Side-chain substitutions in a nanobody against a cupin domain-containing protein

Our target is a cupin domain-containing protein from Actinomycetota, or possibly one domain of it: MGATLYELAPDAPETRMHMHFGAEEMFFVLSGRPLFRNQQGNEELAPGDFVFCPEGRAGLHTFSNPTEEPAQILAISAGSFPDVVAYPEHGYAWVATRDPDPELLARGGDPGIIARFEIPIE

We start from this nanobody, numbered sequentially along its chain: QVQLVESGGGLVQSGDSLRLSCTASGRSISSFTIGWYRQAPGKRRELVADIIFEGRTKYADSVKGRFTISRDNTKDTVYLQMNSLKPEDTAVYYCNAFYERENKDYWGKGTQVTVSS

This is the structural model for those sequences.
């Protein structure tokens, strides 16, 4: 289980719309009014709000901050390796493992991402 | 943890070229998807170009054919060559590094590009 604090600057554009196949995520708004987008559309969030993003397509999500104030979001994730993360709007996916791959280190890049590949753009 | 410094902005005339540079420190840019965004007054920040894995590039429709993004991992630097500039290209241009593993964006402070008619 992991936790990450995200800070979205004023007017921050959307993070990359993505889904995990090896993890699920919950997001708690600590401050600001970030904009959450999933398959159902946009929703402005407020401090104290929480959203759940399960594994797979049901968990597709992105955040933006179309406001003049920063927003802080606590992300809590649970999952296992390998994870596959897909970015349908950008047309790619990647596979992560726990252990670094020495061949990927030699080519430059994140040694924990063992493969990247194209997927259909949606 | 990662710092991005943009340079190369300025005032130019319509039809001119500019080359923006973004140098990363703290981590090698080979670990990131690197790109450029821009924000004009009163508008939202928009993607201009990025380099995804293994050098594949993506461009906004409004800049295709005029702008070229490239990277030099040995210098931890990404470039945006902007040709045939138009007044509508006037904006603050921001370097972005996306750390895929954490789904985390890092931003530079921006460099102003102004294109006069």
């Amino acid at each position: 289980m992991g936790a990450t604090l995200y800070e979205l600057a004023p007017d921050a554009p959307e993070t990359r719309m993505h889904m995990h196949f090896g993890a699920e995520e919950m997001f708690f708004v600590l401050s600001g009014r970030p904009l959450f987008r999933n398959q159902q559309g946009n929703e402005e969030l407020a401090p104290g709000d929480f959203v759940f993003c399960p594994e797979g397509r049901a968990g597709l999500h992105t955040f933006s901050n179309p406001t003049e104030e920063p927003a802080q979001i606590l992300a809590i994730s649970a999952g296992s390796f390998p994870d596959v993360v897909a970015y349908p709007e950008h047309g790619y996916a990647w596979v992560a493992t726990r252990d670094p791959d020495p061949e990927l280190l030699a080519r430059g890049g994140d040694p924990g991402i063992i493969a990247r590949f194209e997927i259909p753009i949606e | 943890q990662v710092q991005l410094v943009e340079s190369g902005g300025g005032l130019v005339q319509s039809g001119d070229s500019l080359r923006l540079s973004c140098t990363a420190s703290g981590r090698s840019i080979s670990s990131f998807t690197i790109g450029w965004y821009r924000q004009a007054p009163g508008k939202r920040r928009e993607l201009v170009a990025d380099i995804i894995f293994e050098g594949r590039t993506k461009y906004a429709d409004s800049v295709k054919g005029r702008f070229t993004i490239s990277r030099d991992n040995t210098k931890d630097t990404v470039y945006l060559q902007m040709n045939s500039l138009k007044p509508e290209d006037t904006a603050v241009y921001y370097c972005n590094a996306f750390y895929e593993r954490e789904n985390k964006d890092y931003w530079g402070k921006g460099t102003q590009v102004t294109v006069s008619s």

Nothing here is measured: every structure and outcome is a computed prediction.

We begin with S30F/S31A/I52T, and computed binding goes down. Two serines in the nanobody's CDR1 loop become hydrophobic, and an isoleucine in CDR2 becomes smaller and more polar. The model cannot place either version reliably, so contacts offer no explanation. The starting nanobody remains the running best.

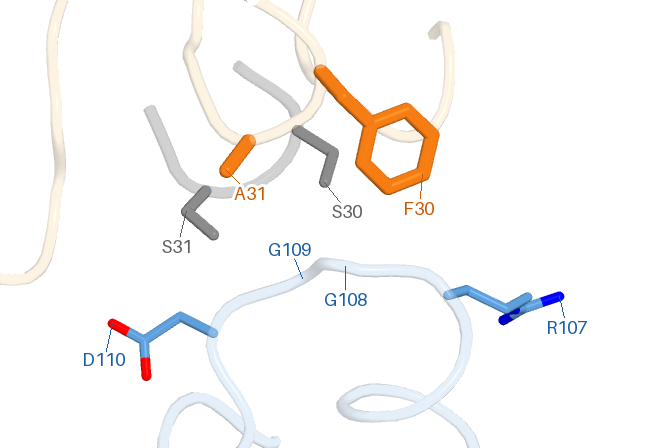
S30F/S31A near target residues R107 to D110, with old side chains in gray, new ones in orange and the target's in blue. Dashes in these pictures mark polar contacts in a single prediction; the text goes by what most predictions agree on, which may be fewer bonds.

The second trial, I52L/F53P/R56G, lies entirely in CDR2 and leaves predicted binding about level. The model does now settle on a pose, with P53 against the target's R116, L52 grazing the same arginine and G56 lacking a regular partner. That brings no advantage, so we keep the original.

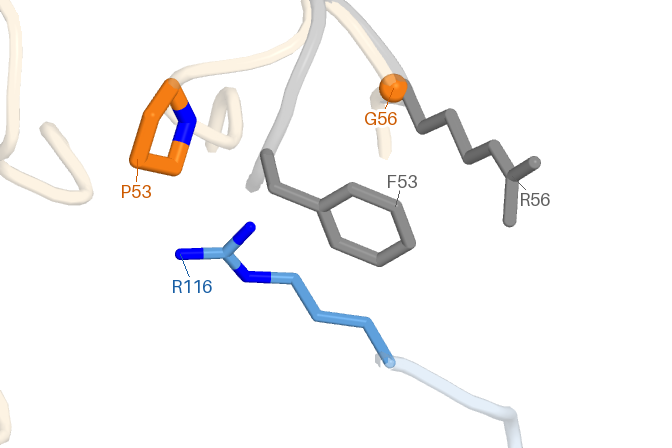
F53P/R56G beside the target's R116, with the old binder laid onto the new pose.

Next comes S31D alone, in CDR1, and the predicted effect is positive. The nanobody takes up a defined position, yet the aspartate makes no lasting contact with the target. Its negative charge might suit a site with several arginines, but that is only an inference. S31D is carried forward.

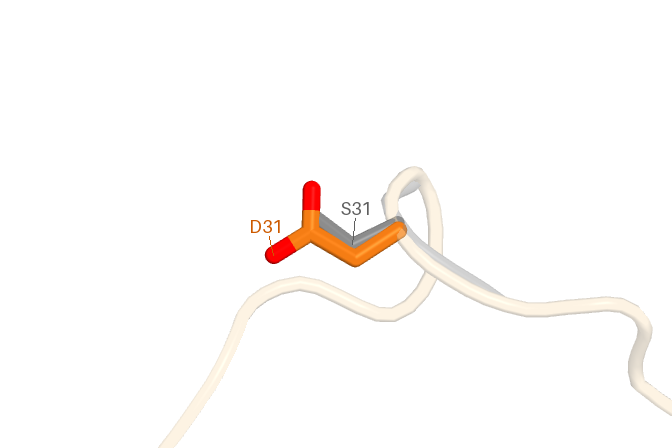
S31D, with the old binder laid onto the new pose and no target residue near enough to draw.

With N96H/D105N, in CDR3, the nanobody is less likely to bind, by the model. Both original residues hold the target's R16, N96 through a hydrogen bond and D105 through packing and a salt bridge. Once they are replaced, the pose becomes uncertain. This suggests that R16 is an anchor, though we cannot separate the two substitutions. Neither is kept.

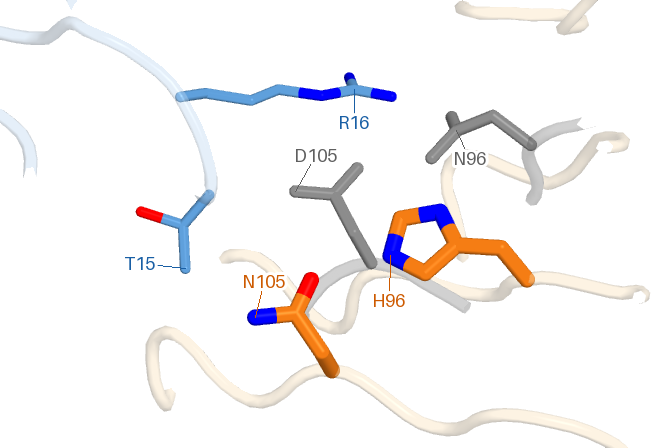
N96H/D105N with the target's T15 and R16.

Now take F53P by itself: computed binding is essentially unchanged. The phenylalanine lies along the target's R116, F117 and E118, whereas proline reaches only R116. The nanobody also shifts, losing some contacts while its I52 and E54 engage R116, the latter by a salt bridge. Gains may offset losses here, and the running best keeps F53.

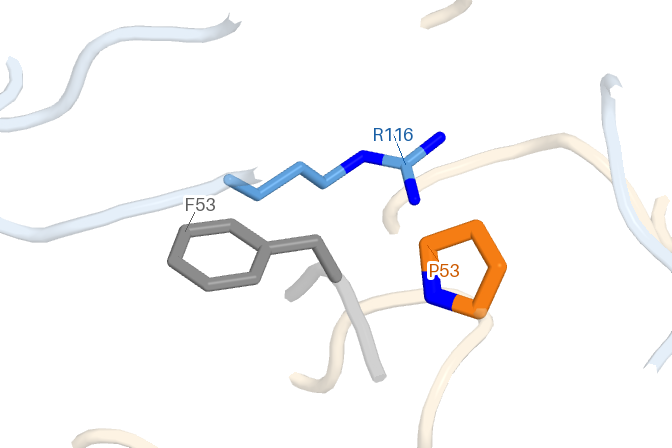
F53P next to the target's R116, with the old binder superimposed on the new pose.

Back in CDR3, F98Y/R101L/N103D is superior by the score. The tyrosine still packs against the target's R16 and Y87 and adds a hydrogen bond to Y87, while position 103 gives up its bonds to the target's H18 and Y87. At 101, an arginine close to the target's R107 gives way to a leucine resting on the target's W94 and I113. Trading charge repulsion for hydrophobic packing plausibly helps, but the three substitutions share the credit, and all are kept.

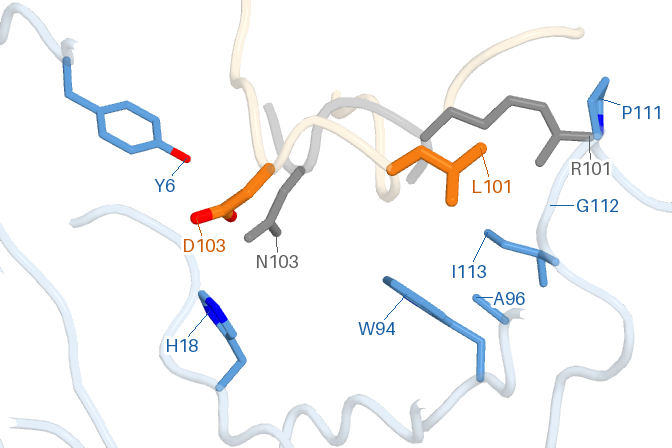
R101L/N103D among target residues including Y6, H18, W94 and I113.

On that background we try T33P/I52L, and computed binding goes up. In CDR1, proline only brushes the target's R16 and Y92, as threonine does. In CDR2, leucine extends the packing from the target's Y92 to H90, and elsewhere the nanobody's E102 gains a backbone hydrogen bond to the target's Y6. Perhaps the loops sit more comfortably. This becomes the running best.

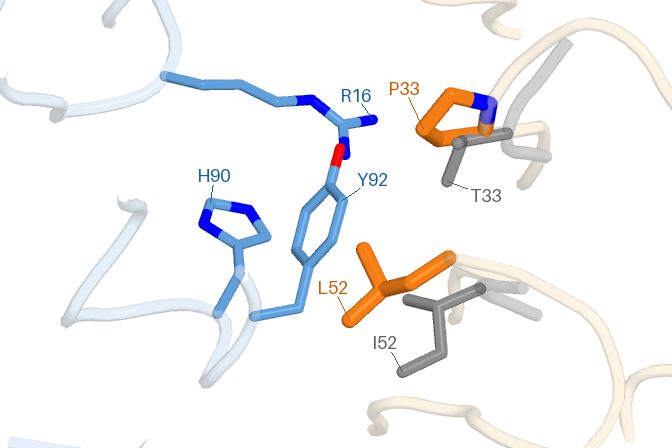
T33P/I52L with the target's R16, H90 and Y92.

For D31G/E54D/Y98F, the predicted effect is negative. Removing the hydroxyl at 98 removes the hydrogen bond to the target's Y87, and position 31 loses the backbone hydrogen bond it now makes to the target's R116. Position 54 has no stable partner either way. New CDR1 contacts with the target's G109 and D110 apparently fail to compensate, and we discard the set.

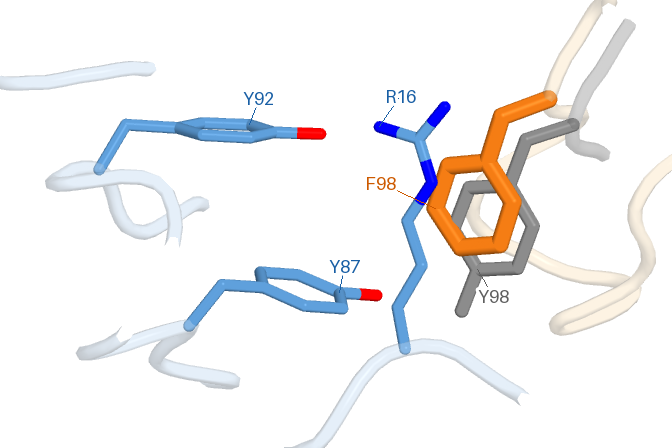
Y98F beside the target's R16, Y87 and Y92.

Y98R/Y99R puts two arginines into CDR3, and computed binding falls sharply. R99 does find a salt bridge with the target's D110. But R98 loses the target's Y87 and sets a positive charge against the target's R16, which also loses its hydrogen bond to the nanobody's N96. Disturbing that patch is a likely cost, so both tyrosines stay.

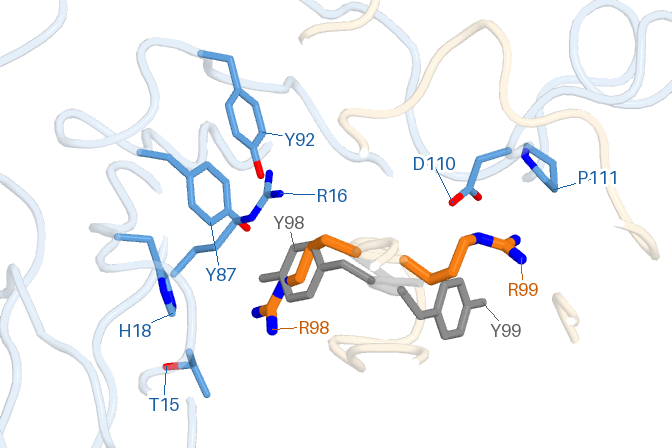
Y98R/Y99R with target residues including R16, Y87 and D110.

The next trial, L52W/L101M, is inferior by the score. Both side chains actually reach further over the target, tryptophan adding Y87 and methionine adding A96 and D110, while the nanobody's F53 loses the target's F117. The contacts do not clearly explain the result, and touching more residues is evidently no guarantee. We retain the leucines.

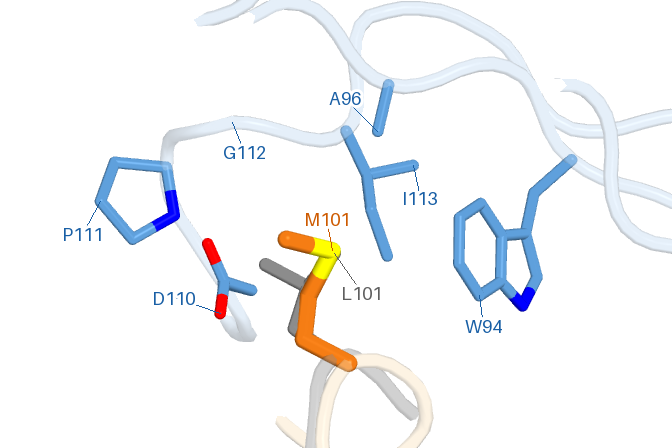
L101M amid target residues including W94, A96, D110 and I113.

F32L/R56S/Y99D changes all three loops and makes the nanobody more likely to bind, by the model. Positions 32 and 99, previously without steady partners, converge on the target's R107, leucine by packing and aspartate by a salt bridge. S56 hydrogen-bonds to the target's E118, and the nanobody's K58 gains a salt bridge to that same glutamate, perhaps because serine leaves it room. Although the nanobody's D50 loses a bridge to the target's R16, the exchange seems worthwhile. We carry all three forward.

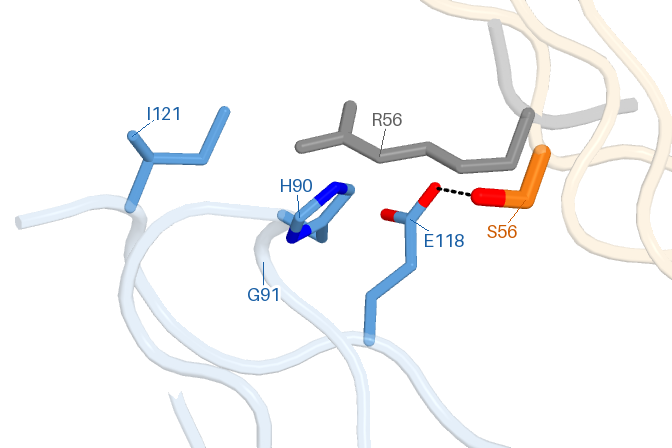
R56S with the target's H90, G91, E118 and I121.

D31Y/D99T/D105L has a strongly negative predicted effect. Three aspartates disappear, and with them the salt bridges from 99 to the target's R107 and from 105 to its R16, as well as the backbone bond from 31 to its R116. The pose moves and other bridges form, but they seem poor replacements. The running best stands.

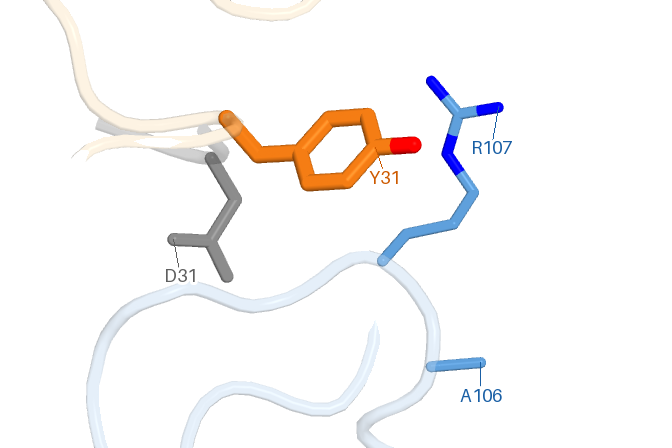
D31Y near the target's A106 and R107, with the old binder laid onto the new pose.

With D31Y/L52V/S56H, computed binding goes down. Y31 keeps the backbone bond to the target's R116 but leaves R107, and valine still meets the target's Y92. Histidine hydrogen-bonds to the backbone of the target's G91 instead of to E118, and the nanobody's F53 and K58 also let go of that glutamate. A looser hold on E118 may be the problem, and we keep none of these.

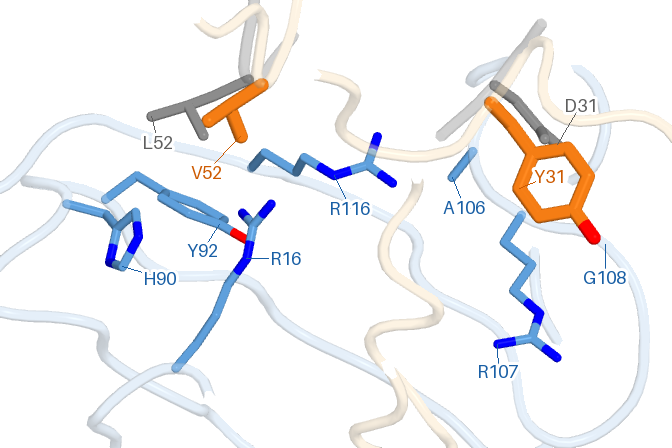
D31Y/L52V with target residues including Y92, R107 and R116.

F53W/G55T/D103S comes out far inferior by the score. Tryptophan touches the same target residues as phenylalanine, and positions 55 and 103 have little contact before or after. The nanobody's D31 and S56 lose some packing, but the contacts hardly account for so large a drop. Losing a flexible glycine or a negative charge might matter. The set is dropped.

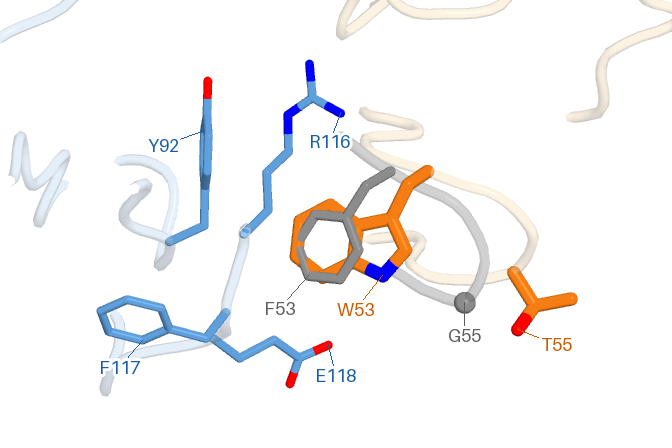
F53W/G55T beside the target's Y92, R116, F117 and E118.

After D31V/L52F/G55Y, the model finds the nanobody much less likely to bind. F52 still rests on the target's Y92, and Y55 finds no consistent partner. Meanwhile, binder positions 31 and 32 come off the target's R107, and position 53 comes off its E118. Possibly CDR2 needs glycine at 55 to keep its shape, though no trial isolates that. The running best is unchanged.

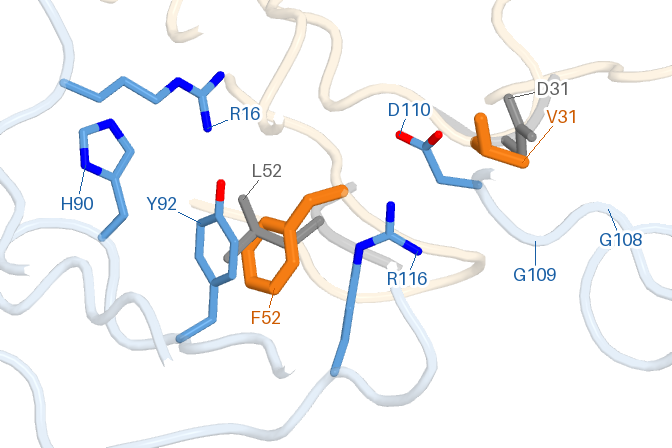
D31V/L52F with target residues including Y92, G109 and R116.

K58W, a single substitution in CDR2, sends computed binding steeply down. Lysine pairs its charge with the target's E118 and lies against I121. Tryptophan cannot form that salt bridge and leans on the target's R116 instead. The pose shifts, and even the nanobody's L101 loses the target's W94. Here we can blame one substitution, and infer that this spot suits a flexible, positive side chain. Lysine stays.

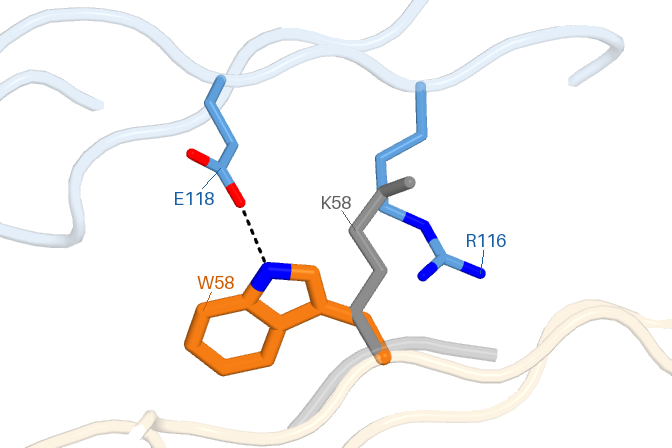
K58W with the target's R116 and E118, the old binder superimposed on the new pose.

K58V/L101A/D105G shortens three side chains, and the predicted effect is large and negative. Valine keeps the target's I121 but loses the bridge to E118, alanine gives up the target's W94 and R107 and scarcely reaches I113, and glycine cannot pair with the target's R16. Any of these losses could contribute, and we pass over the variant.

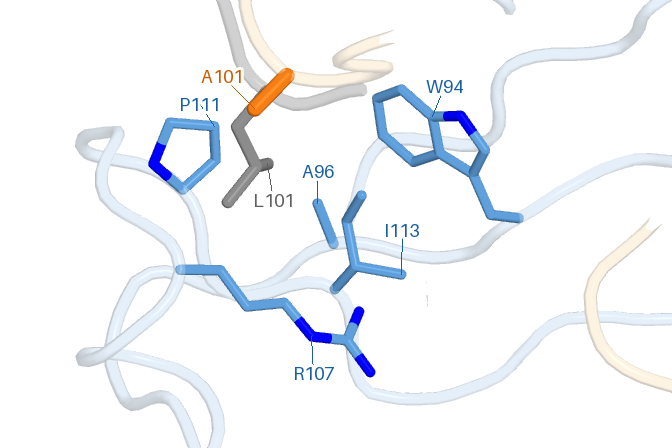
L101A with target residues including W94, R107 and I113.

D50I/F53L/L101W is much inferior by the score. Tryptophan spreads across the target from F81 and W94 to I113, but leucine at 53 retains only the target's R116, and position 50 remains marginal. The nanobody's D31 and L32 also lose their hold on the target's R107. The bulky ring may crowd CDR1 away, although the other substitutions could contribute. None is adopted.

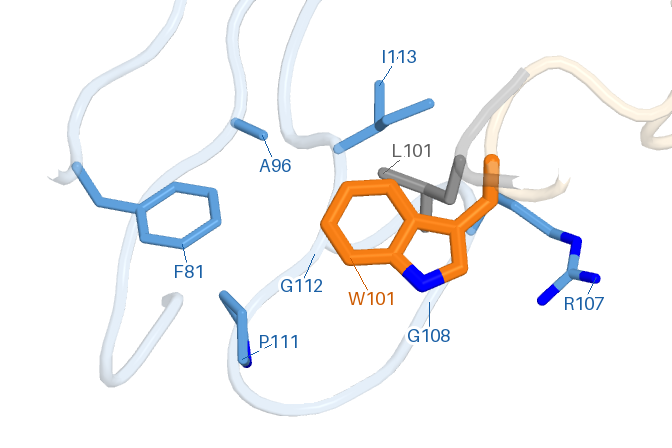
L101W among target residues including F81, A96, R107 and I113.

The best design overall is therefore the one from the eleventh trial, carrying S31D/F32L/T33P/I52L/R56S/F98Y/Y99D/R101L/N103D. Its computed binding is far above that of the start, and its interface is predicted with confidence.

Here is its sequence: QVQLVESGGGLVQSGDSLRLSCTASGRSISDLPIGWYRQAPGKRRELVADILFEGSTKYADSVKGRFTISRDNTKDTVYLQMNSLKPEDTAVYYCNAYDELEDKDYWGKGTQVTVSS

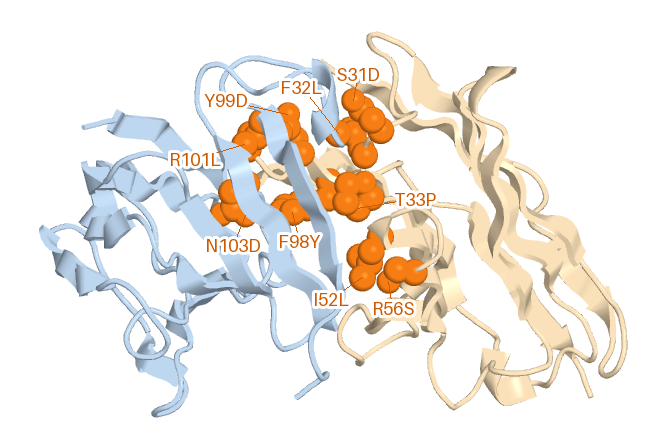
The whole final complex, with the target in pale blue, the binder in pale orange and side chains that differ from the start as orange spheres.

So what does this target want? The predictions favor acidic side chains facing its arginines: the binder's D105 at R16, supported by N96, its D99 at R107, and its E100 at R116. The target's E118 calls for the opposite charge, lysine at binder position 58, with a small hydrogen-bonding residue such as serine at 56.

Around those charges, the predictions favor well-fitted packing. On the binder, that means leucine at 101 against the target's W94 and I113, leucine at 52 against its Y92, and aspartate at 31 with leucine at 32 against its R107. Tyrosine at 98 both packs and hydrogen-bonds to the target's Y87. Phenylalanine at 53 covers the target's R116 to E118, although proline does about as well in an earlier design.

The predictions disfavor putting positive charge against the target's R16, stripping away the salt bridges, enlarging binder positions 52, 55 or 101, and cutting 101 down to alanine. Most of these lessons come from grouped substitutions and remain inferences. The most direct warning is against replacing the binder's K58 with tryptophan.